# Designing a nanobody against a HicA family toxin

The target is a bacterial type II toxin-antitoxin system HicA family toxin.

Target sequence: MGNKEYPANKSYTQEEFRKIAEELGWTVSKARGKGSHYFASKEGEKGFPIPQKLKKGLQESIKKRLGLK

Starting nanobody, numbered sequentially rather than by an antibody scheme: EVQLLESGGGEVQPGGSLRLSCAASGFTVSSSEMSWYRQAPGKQREWVSTILPDGSIFYAESVKGRFTISRDNAKNTLYLQMSSLRAEDTAVYYCAKSADDDWGSMRISGKIYWGQGTLVTVKP

This is the structural model for those sequences.
């Protein structure tokens, strides 16, 4: 379903997910060194990675974790 | 099945160091998303650090430059080297394994296996 600002039927890039996560109260960390993943964390929630390459399944999973669907 | 056994906690003075260990069984540490979390009395559990199978490493801002996550594949063990410890680092520290073994495929479920925890007390 998603919300008005972040439709659930849209595909998002890694950077778009970072911005969405931060807007929704998550802190997003970058990997130390050369890593390309981001890691989203929030007090009381389990953290999750945001990969640079976002296949359909990962898109949907991240949307679920962020409450967009 | 999946078991996580933390050790290395204890009492330490401010500015001191401790190394936490998490002996794992039932899965391979180097192929898993492995994390440390901590829970101070009366607070919610908070994320501390994560190491991914590809070697990517992440830290909470509050511990950057002071804590180092690592793993030893031969011992199937996850570590957290803590230095420059402060009173606010006092907490029960938990080793965590993501239940998702392959996030290149389809899903990030958010399910986690937890250890029993090891207490770190930094004296005032």
């Amino acid at each position: 379903m998603g919300n008005k600002e972040y439709p659930a039927n849209k595909s998002y890039t890694q950077e778009e997910f970072r911005k969405i996560a931060e807007e929704l109260g998550w802190t997003v960390s970058k990997a130390r060194g050369k890593g390309s993943h981001y890691f989203a964390s929030k007090e009381g929630e389990k953290g999750f990675p945001i990969p640079q390459k976002l296949k359909k399944g990962l898109q949907e999973s991240i949307k679920k974790r962020l409450g967009l669907k | 099945e999946v078991q996580l056994l933390e050790s290395g906690g204890g009492e330490v003075q401010p500015g001191g160091s401790l190394r936490l260990s998490c002996a794992a069984s039932g899965f391979t540490v180097s192929s898993s998303e492995m994390s440390w979390y901590r829970q101070a009395p009366g607070k919610q559990r908070e994320w501390v650090s994560t190491i991914l199978p590809d070697g990517s490493i992440f830290y909470a801002e509050s511990v950057k430059g002071r804590f180092t996550i690592s793993r030893d594949n031969a011992k199937n063990t996850l570590y957290l080297q803590m230095s420059s410890l402060r009173a606010e680092d006092t907490a029960v520290y938990y080793c965590a394994k993501s239940a998702d073994d392959d996030w290149g495929s389809m899903r990030i479920s958010g399910k986690i296996y937890w250890g029993q925890g090891t207490l770190v007390t930094v004296k005032p």

All structures and shifts in binding here are computed predictions, not measurements.

## 1. Changes at 33, 57 and 58

The E33->L, I57->T, F58->Y mutant is predicted to be a better binder than the starting design. In CDR1, L33 settles against target F39 and P49, a nonpolar patch the glutamate only grazed. In CDR2, Y58 keeps most of the old ring's packing and adds a hydrogen bond to the backbone of target H37, while T57 retains the backbone bond to target R32. L33 and Y58 look like the useful changes, though neither is isolated. This mutant becomes the incumbent.

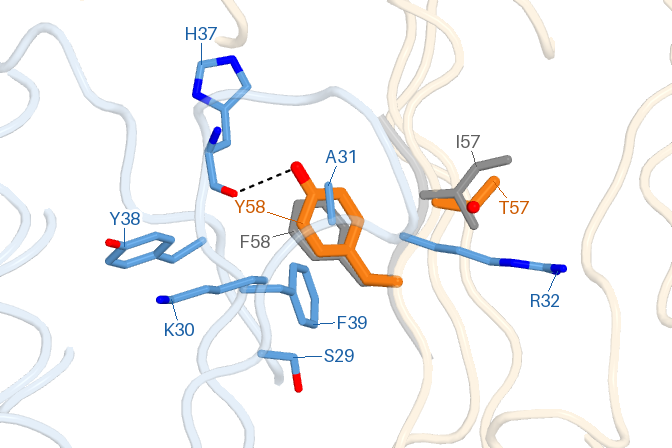
F58->Y and I57->T near target R32, H37 and F39, with old side chains gray, new ones orange and target residues blue. Here and below, any dashes link polar atoms that lie close in one sampled model; the text counts only contacts that most of the models share.

## 2. Changes at 52, 58 and 103

With L52->I, Y58->L and W103->S, predicted affinity falls sharply. All three original residues lie against target H37, so losing two aromatic rings probably strips that patch of packing. The mutant has no reliable modelled position to confirm this.

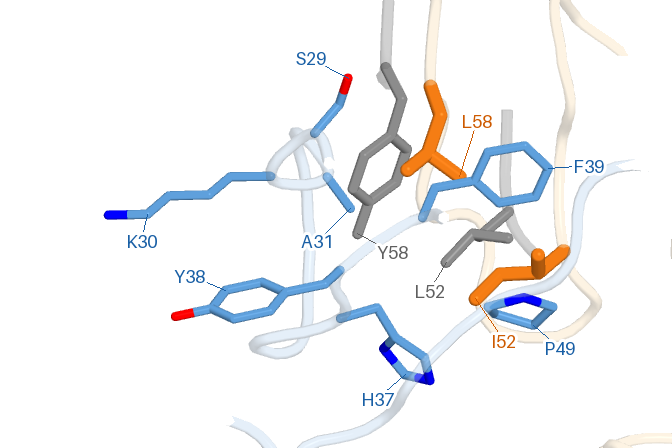
Y58->L and L52->I near target H37, Y38 and F39.

## 3. Changes at 54, 56 and 108

The D54->S, S56->A, I108->N mutant is expected to engage the target far less strongly than the incumbent. In CDR3, I108 nestles among target P49, L58, S61 and I62 and bonds to S61 through its backbone. Asparagine loses that bond and only skims the surface. Since the two CDR2 positions are peripheral, a polar amide in this greasy site is the likelier cause.

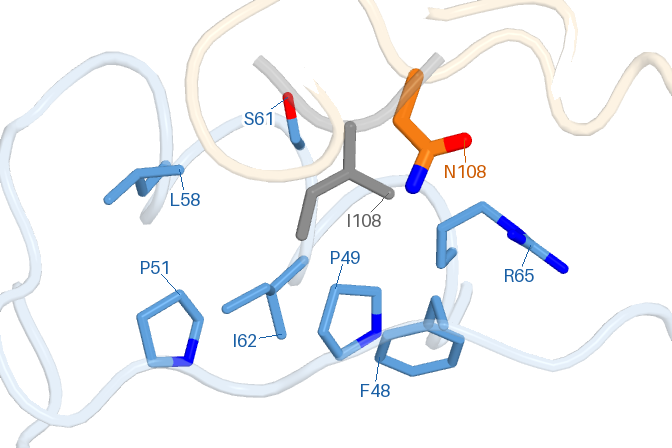
I108->N near target P49, L58, S61 and I62.

## 4. Changes at 57, 58 and 107

T57->L, Y58->F and R107->K give a worse predicted binder than the incumbent. The backbone bond to target R32 survives, but phenylalanine lacks the hydroxyl and loses the bond to target H37. Position 107 stays marginal, while neighboring I108 slips off target P49. Either loss could contribute.

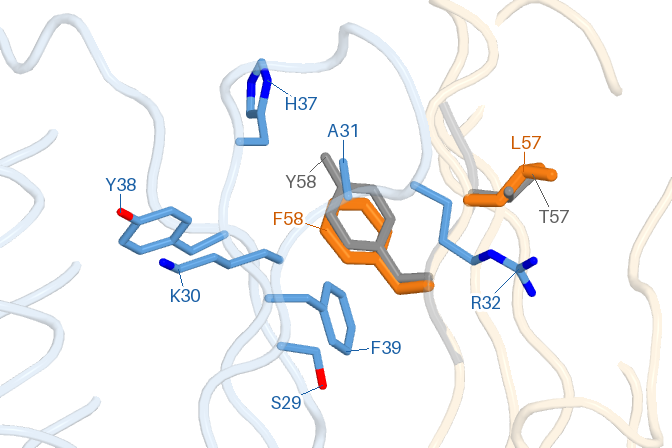
Y58->F and T57->L near target R32, H37 and F39.

## 5. Changes at 50, 52 and 108

With T50->S, L52->D and I108->N, computed affinity drops steeply. The original side chains rest on target F39, H37 and the patch around L58, respectively. No dependable complex emerges, but each replacement is more polar, which plausibly undermines that packing.

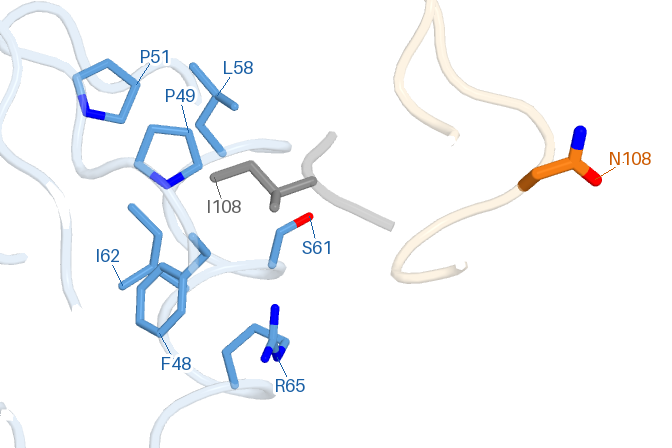
I108->N, laid onto the incumbent's pose, near target P49, L58 and S61.

## 6. Changes at 58, 59 and 108

The Y58->W, Y59->K, I108->V mutant is predicted to engage far more weakly than the incumbent. Its placement is uncertain, so the reasons are guesses. Tryptophan may crowd the tyrosine's site, lysine brings positive charge beside target R32, and valine has less reach toward target L58.

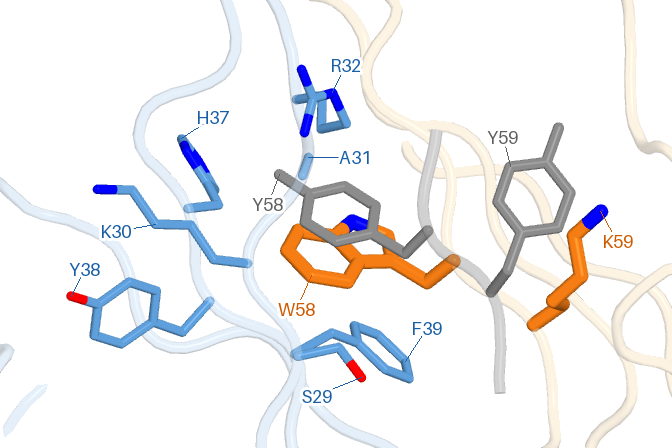
Y58->W and Y59->K near target R32, H37 and F39.

## 7. Changes at 104, 106 and 108

G104->E, M106->H and I108->L make a better predicted binder than the incumbent. E104 gains a hydrogen bond to target H37, where glycine had no lasting contact. H106 preserves the backbone bond to target L58, and L108 covers target F48, P49 and L58 while keeping the bond to S61. The new bond is an attractive explanation, but these CDR3 changes arrive together. All three carry forward.

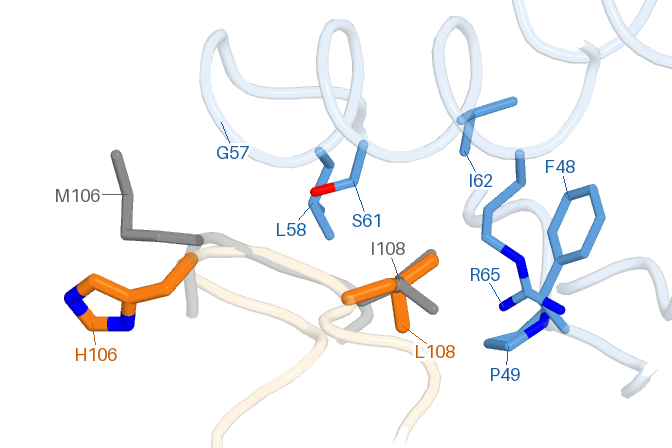
I108->L and M106->H near target F48, P49, L58 and S61.

## 8. Changes at 98 and 107

With S98->D and R107->K, predicted affinity stays about where it was. Neither residue at 98 makes a stable contact, and lysine, like arginine, is a positive side chain brushing target L58 and S61. The incumbent stays.

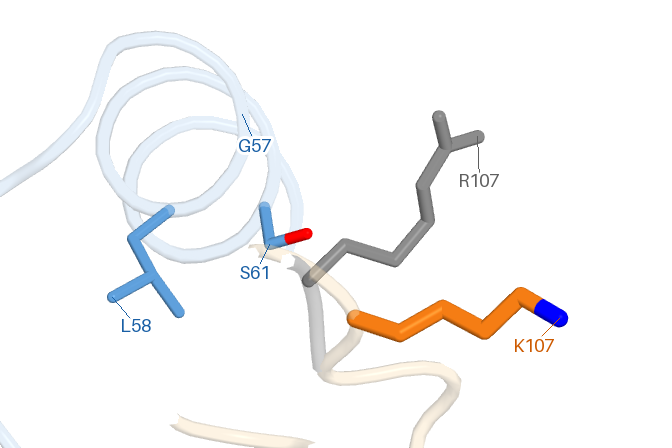
R107->K near target G57, L58 and S61.

## 9. Changes at 54 and 58

The D54->T, Y58->H mutant is expected to engage much less strongly than the incumbent. It cannot be placed reliably. D54 only grazes target H37, so suspicion falls on histidine, whose smaller, more polar ring may not reproduce the tyrosine's packing and hydrogen bond.

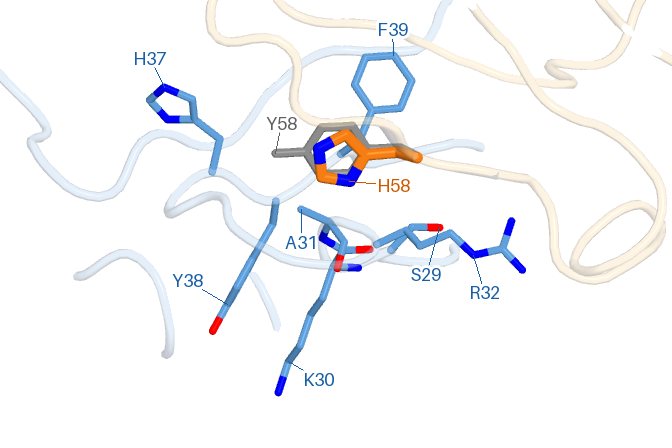
Y58->H, laid onto the incumbent's pose, near target A31, H37 and F39.

## 10. Changes at 58, 106 and 108

Y58->F, H106->M and L108->A yield a far worse predicted binder than the incumbent. Hydrogen bonds to target H37, L58 and S61 disappear, and alanine's methyl group no longer reaches the leucine's nonpolar patch. Methionine made the bond to target L58 in earlier designs, so its loss here suggests the loop shifts without a large anchor at 108.

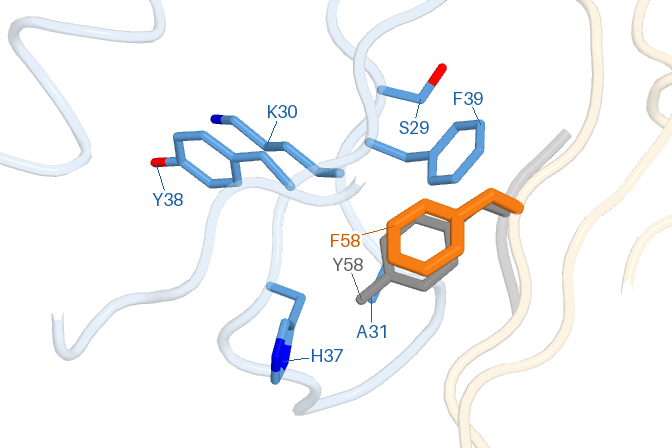
Y58->F near target S29, H37 and F39.

## 11. Another combination at 58, 106 and 108

With Y58->F, H106->I and L108->A, modelled affinity falls far below the incumbent's. I106 takes over packing against target F48 and P49 and the bond to S61, while A108 moves to target K64 and R65. This apparent rearrangement does not compensate: the bond from position 58 is gone, binder L33 leaves target F39, and binder W103 leaves target P51.

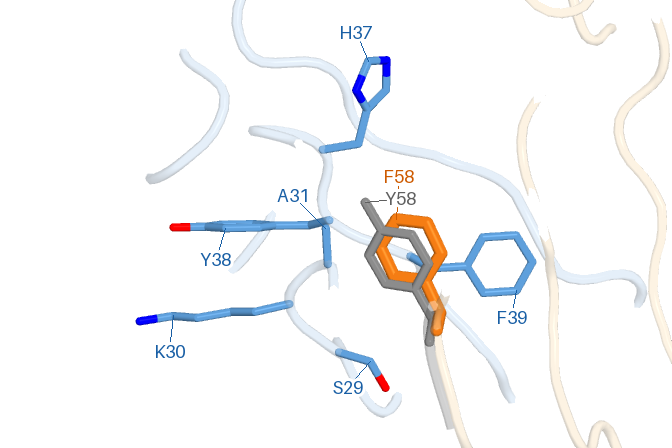
Y58->F near target K30, A31 and H37.

## 12. Changes at 58 and 108

The Y58->F, L108->A mutant is predicted to engage far less strongly than the incumbent. A108 keeps the backbone bond to target S61 but loses the nonpolar packing, and F58 lacks the bond to target H37. Binder L33, W47 and W103 also shed contacts. This pair therefore suffices for a large loss without any change at 106.

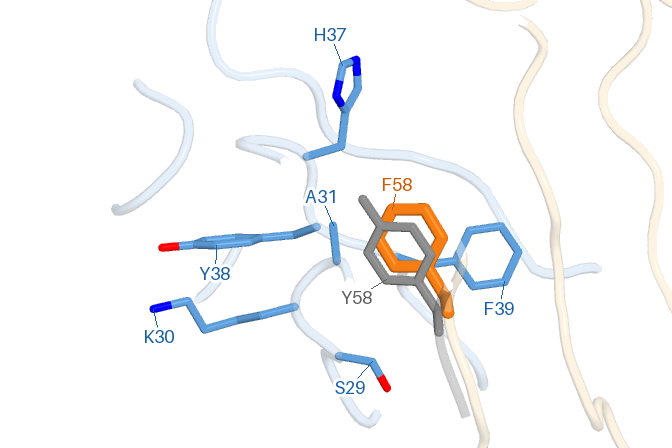
Y58->F near target H37, Y38 and F39.

## 13. Changes at 57, 58 and 104

T57->F, Y58->Q and E104->H produce a much worse predicted binder than the incumbent. There is no trustworthy structure to inspect. Both Y58 and E104 hydrogen-bond to target H37, so replacing them together, and losing the tyrosine ring, is a plausible cause.

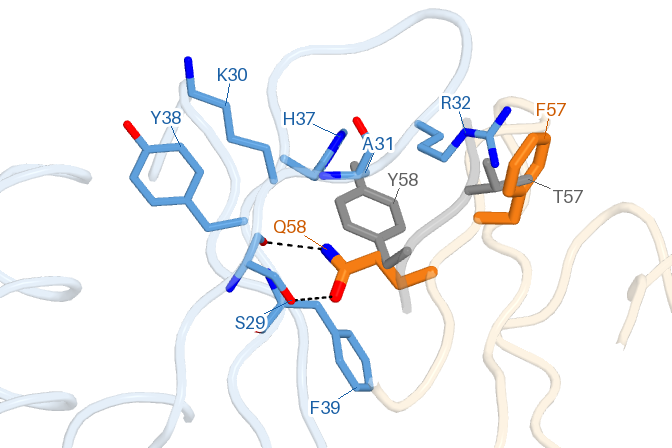
Y58->Q and T57->F near target R32, H37 and F39.

## 14. Changes at 33 and 59

With L33->W and Y59->D, computed affinity falls heavily. W33 keeps target P49 but loses F39, perhaps because it fits poorly between them. D59 trades the tyrosine's packing against target R32 for a salt bridge, which is not enough to save the combination.

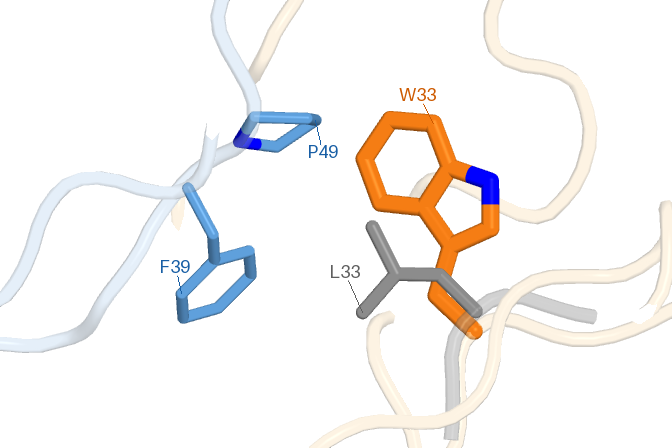
L33->W near target F39 and P49.

## 15. Changes at 33 and 57

The L33->I, T57->I mutant is expected to engage far more weakly than the incumbent. I33 also loses target F39, suggesting that shape matters here as well as hydrophobicity. I57 retains the backbone bond to target R32. These modest differences do not fully explain so large a drop.

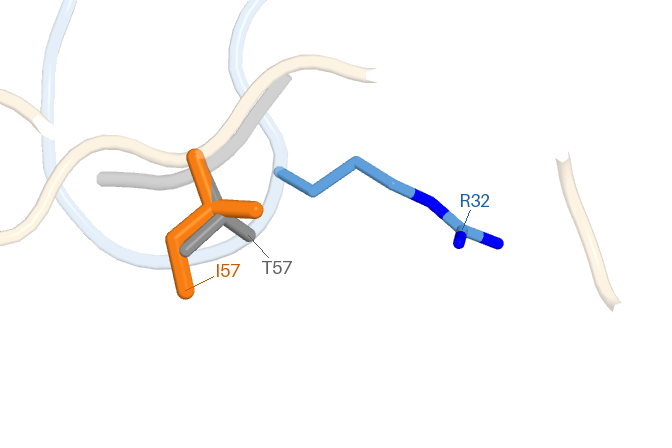
T57->I beside target R32.

## 16. Changes at 50, 54 and 108

T50->W, D54->N and L108->F give a far worse predicted binder than the incumbent. No convincing binding geometry emerges. T50 already meets target F39, and L108 sits against target P49 and L58, so large rings may overfill either site.

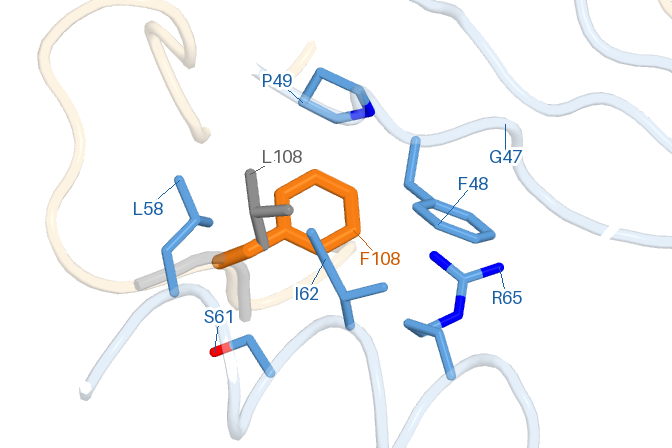
L108->F near target F48, P49, L58 and S61.

## 17. Changes at 98 and 111

With S98->D and K111->F in CDR3, predicted affinity rises. D98 makes no stable contact, and F111 merely grazes target K46, so contacts explain little. Removing a positive charge near that lysine may help. S98->D also appeared in the neutral eighth mutant, which points toward F111 without proving it. Both changes are kept.

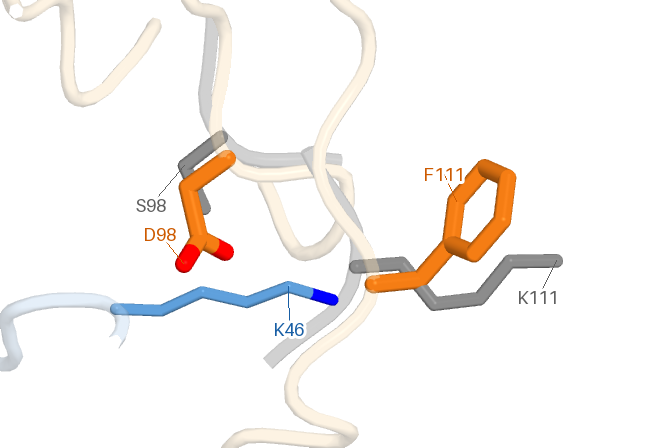
K111->F and S98->D with target K46.

## The resulting design

Mutant 17 is the best overall and is predicted to bind far better than the start, with a confidently modelled interface. It carries E33->L, I57->T, F58->Y, S98->D, G104->E, M106->H, I108->L and K111->F.

Final sequence: EVQLLESGGGEVQPGGSLRLSCAASGFTVSSSLMSWYRQAPGKQREWVSTILPDGSTYYAESVKGRFTISRDNAKNTLYLQMSSLRAEDTAVYYCAKDADDDWESHRLSGFIYWGQGTLVTVKP

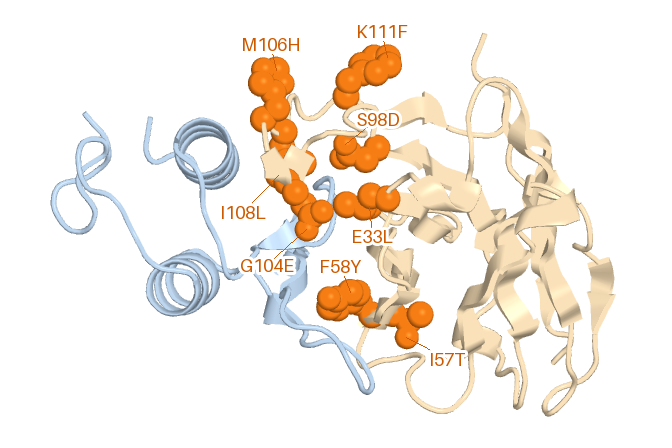
The whole final complex, with the target pale blue, the binder pale orange and changed side chains as orange spheres.

## What this target wants

Around target H37 and F39, the predictions favor tyrosine at binder position 58, which supplies both a ring and a hydrogen bond. Compact T50, aliphatic L52, aromatic W103 and hydrogen-bonding E104 surround the same patch, and binder Y59 lies against target R32. The predictions also favor leucine at 33, spanning target F39 and P49, and leucine or isoleucine at 108, against target P49 and L58.

Binder positions 57, 106 and 110 contribute backbone hydrogen bonds. Framework residues Y37, Q44, R45 and W47, along with I112 in CDR3, also make contacts but are never varied.

Because every mutant combines changes, the cautions are inferences. The predictions disfavor replacing Y58, putting small, polar or aromatic residues at 108, and reshaping L33. Even a conservative swap or a new salt bridge can accompany a large predicted loss when existing packing is given up.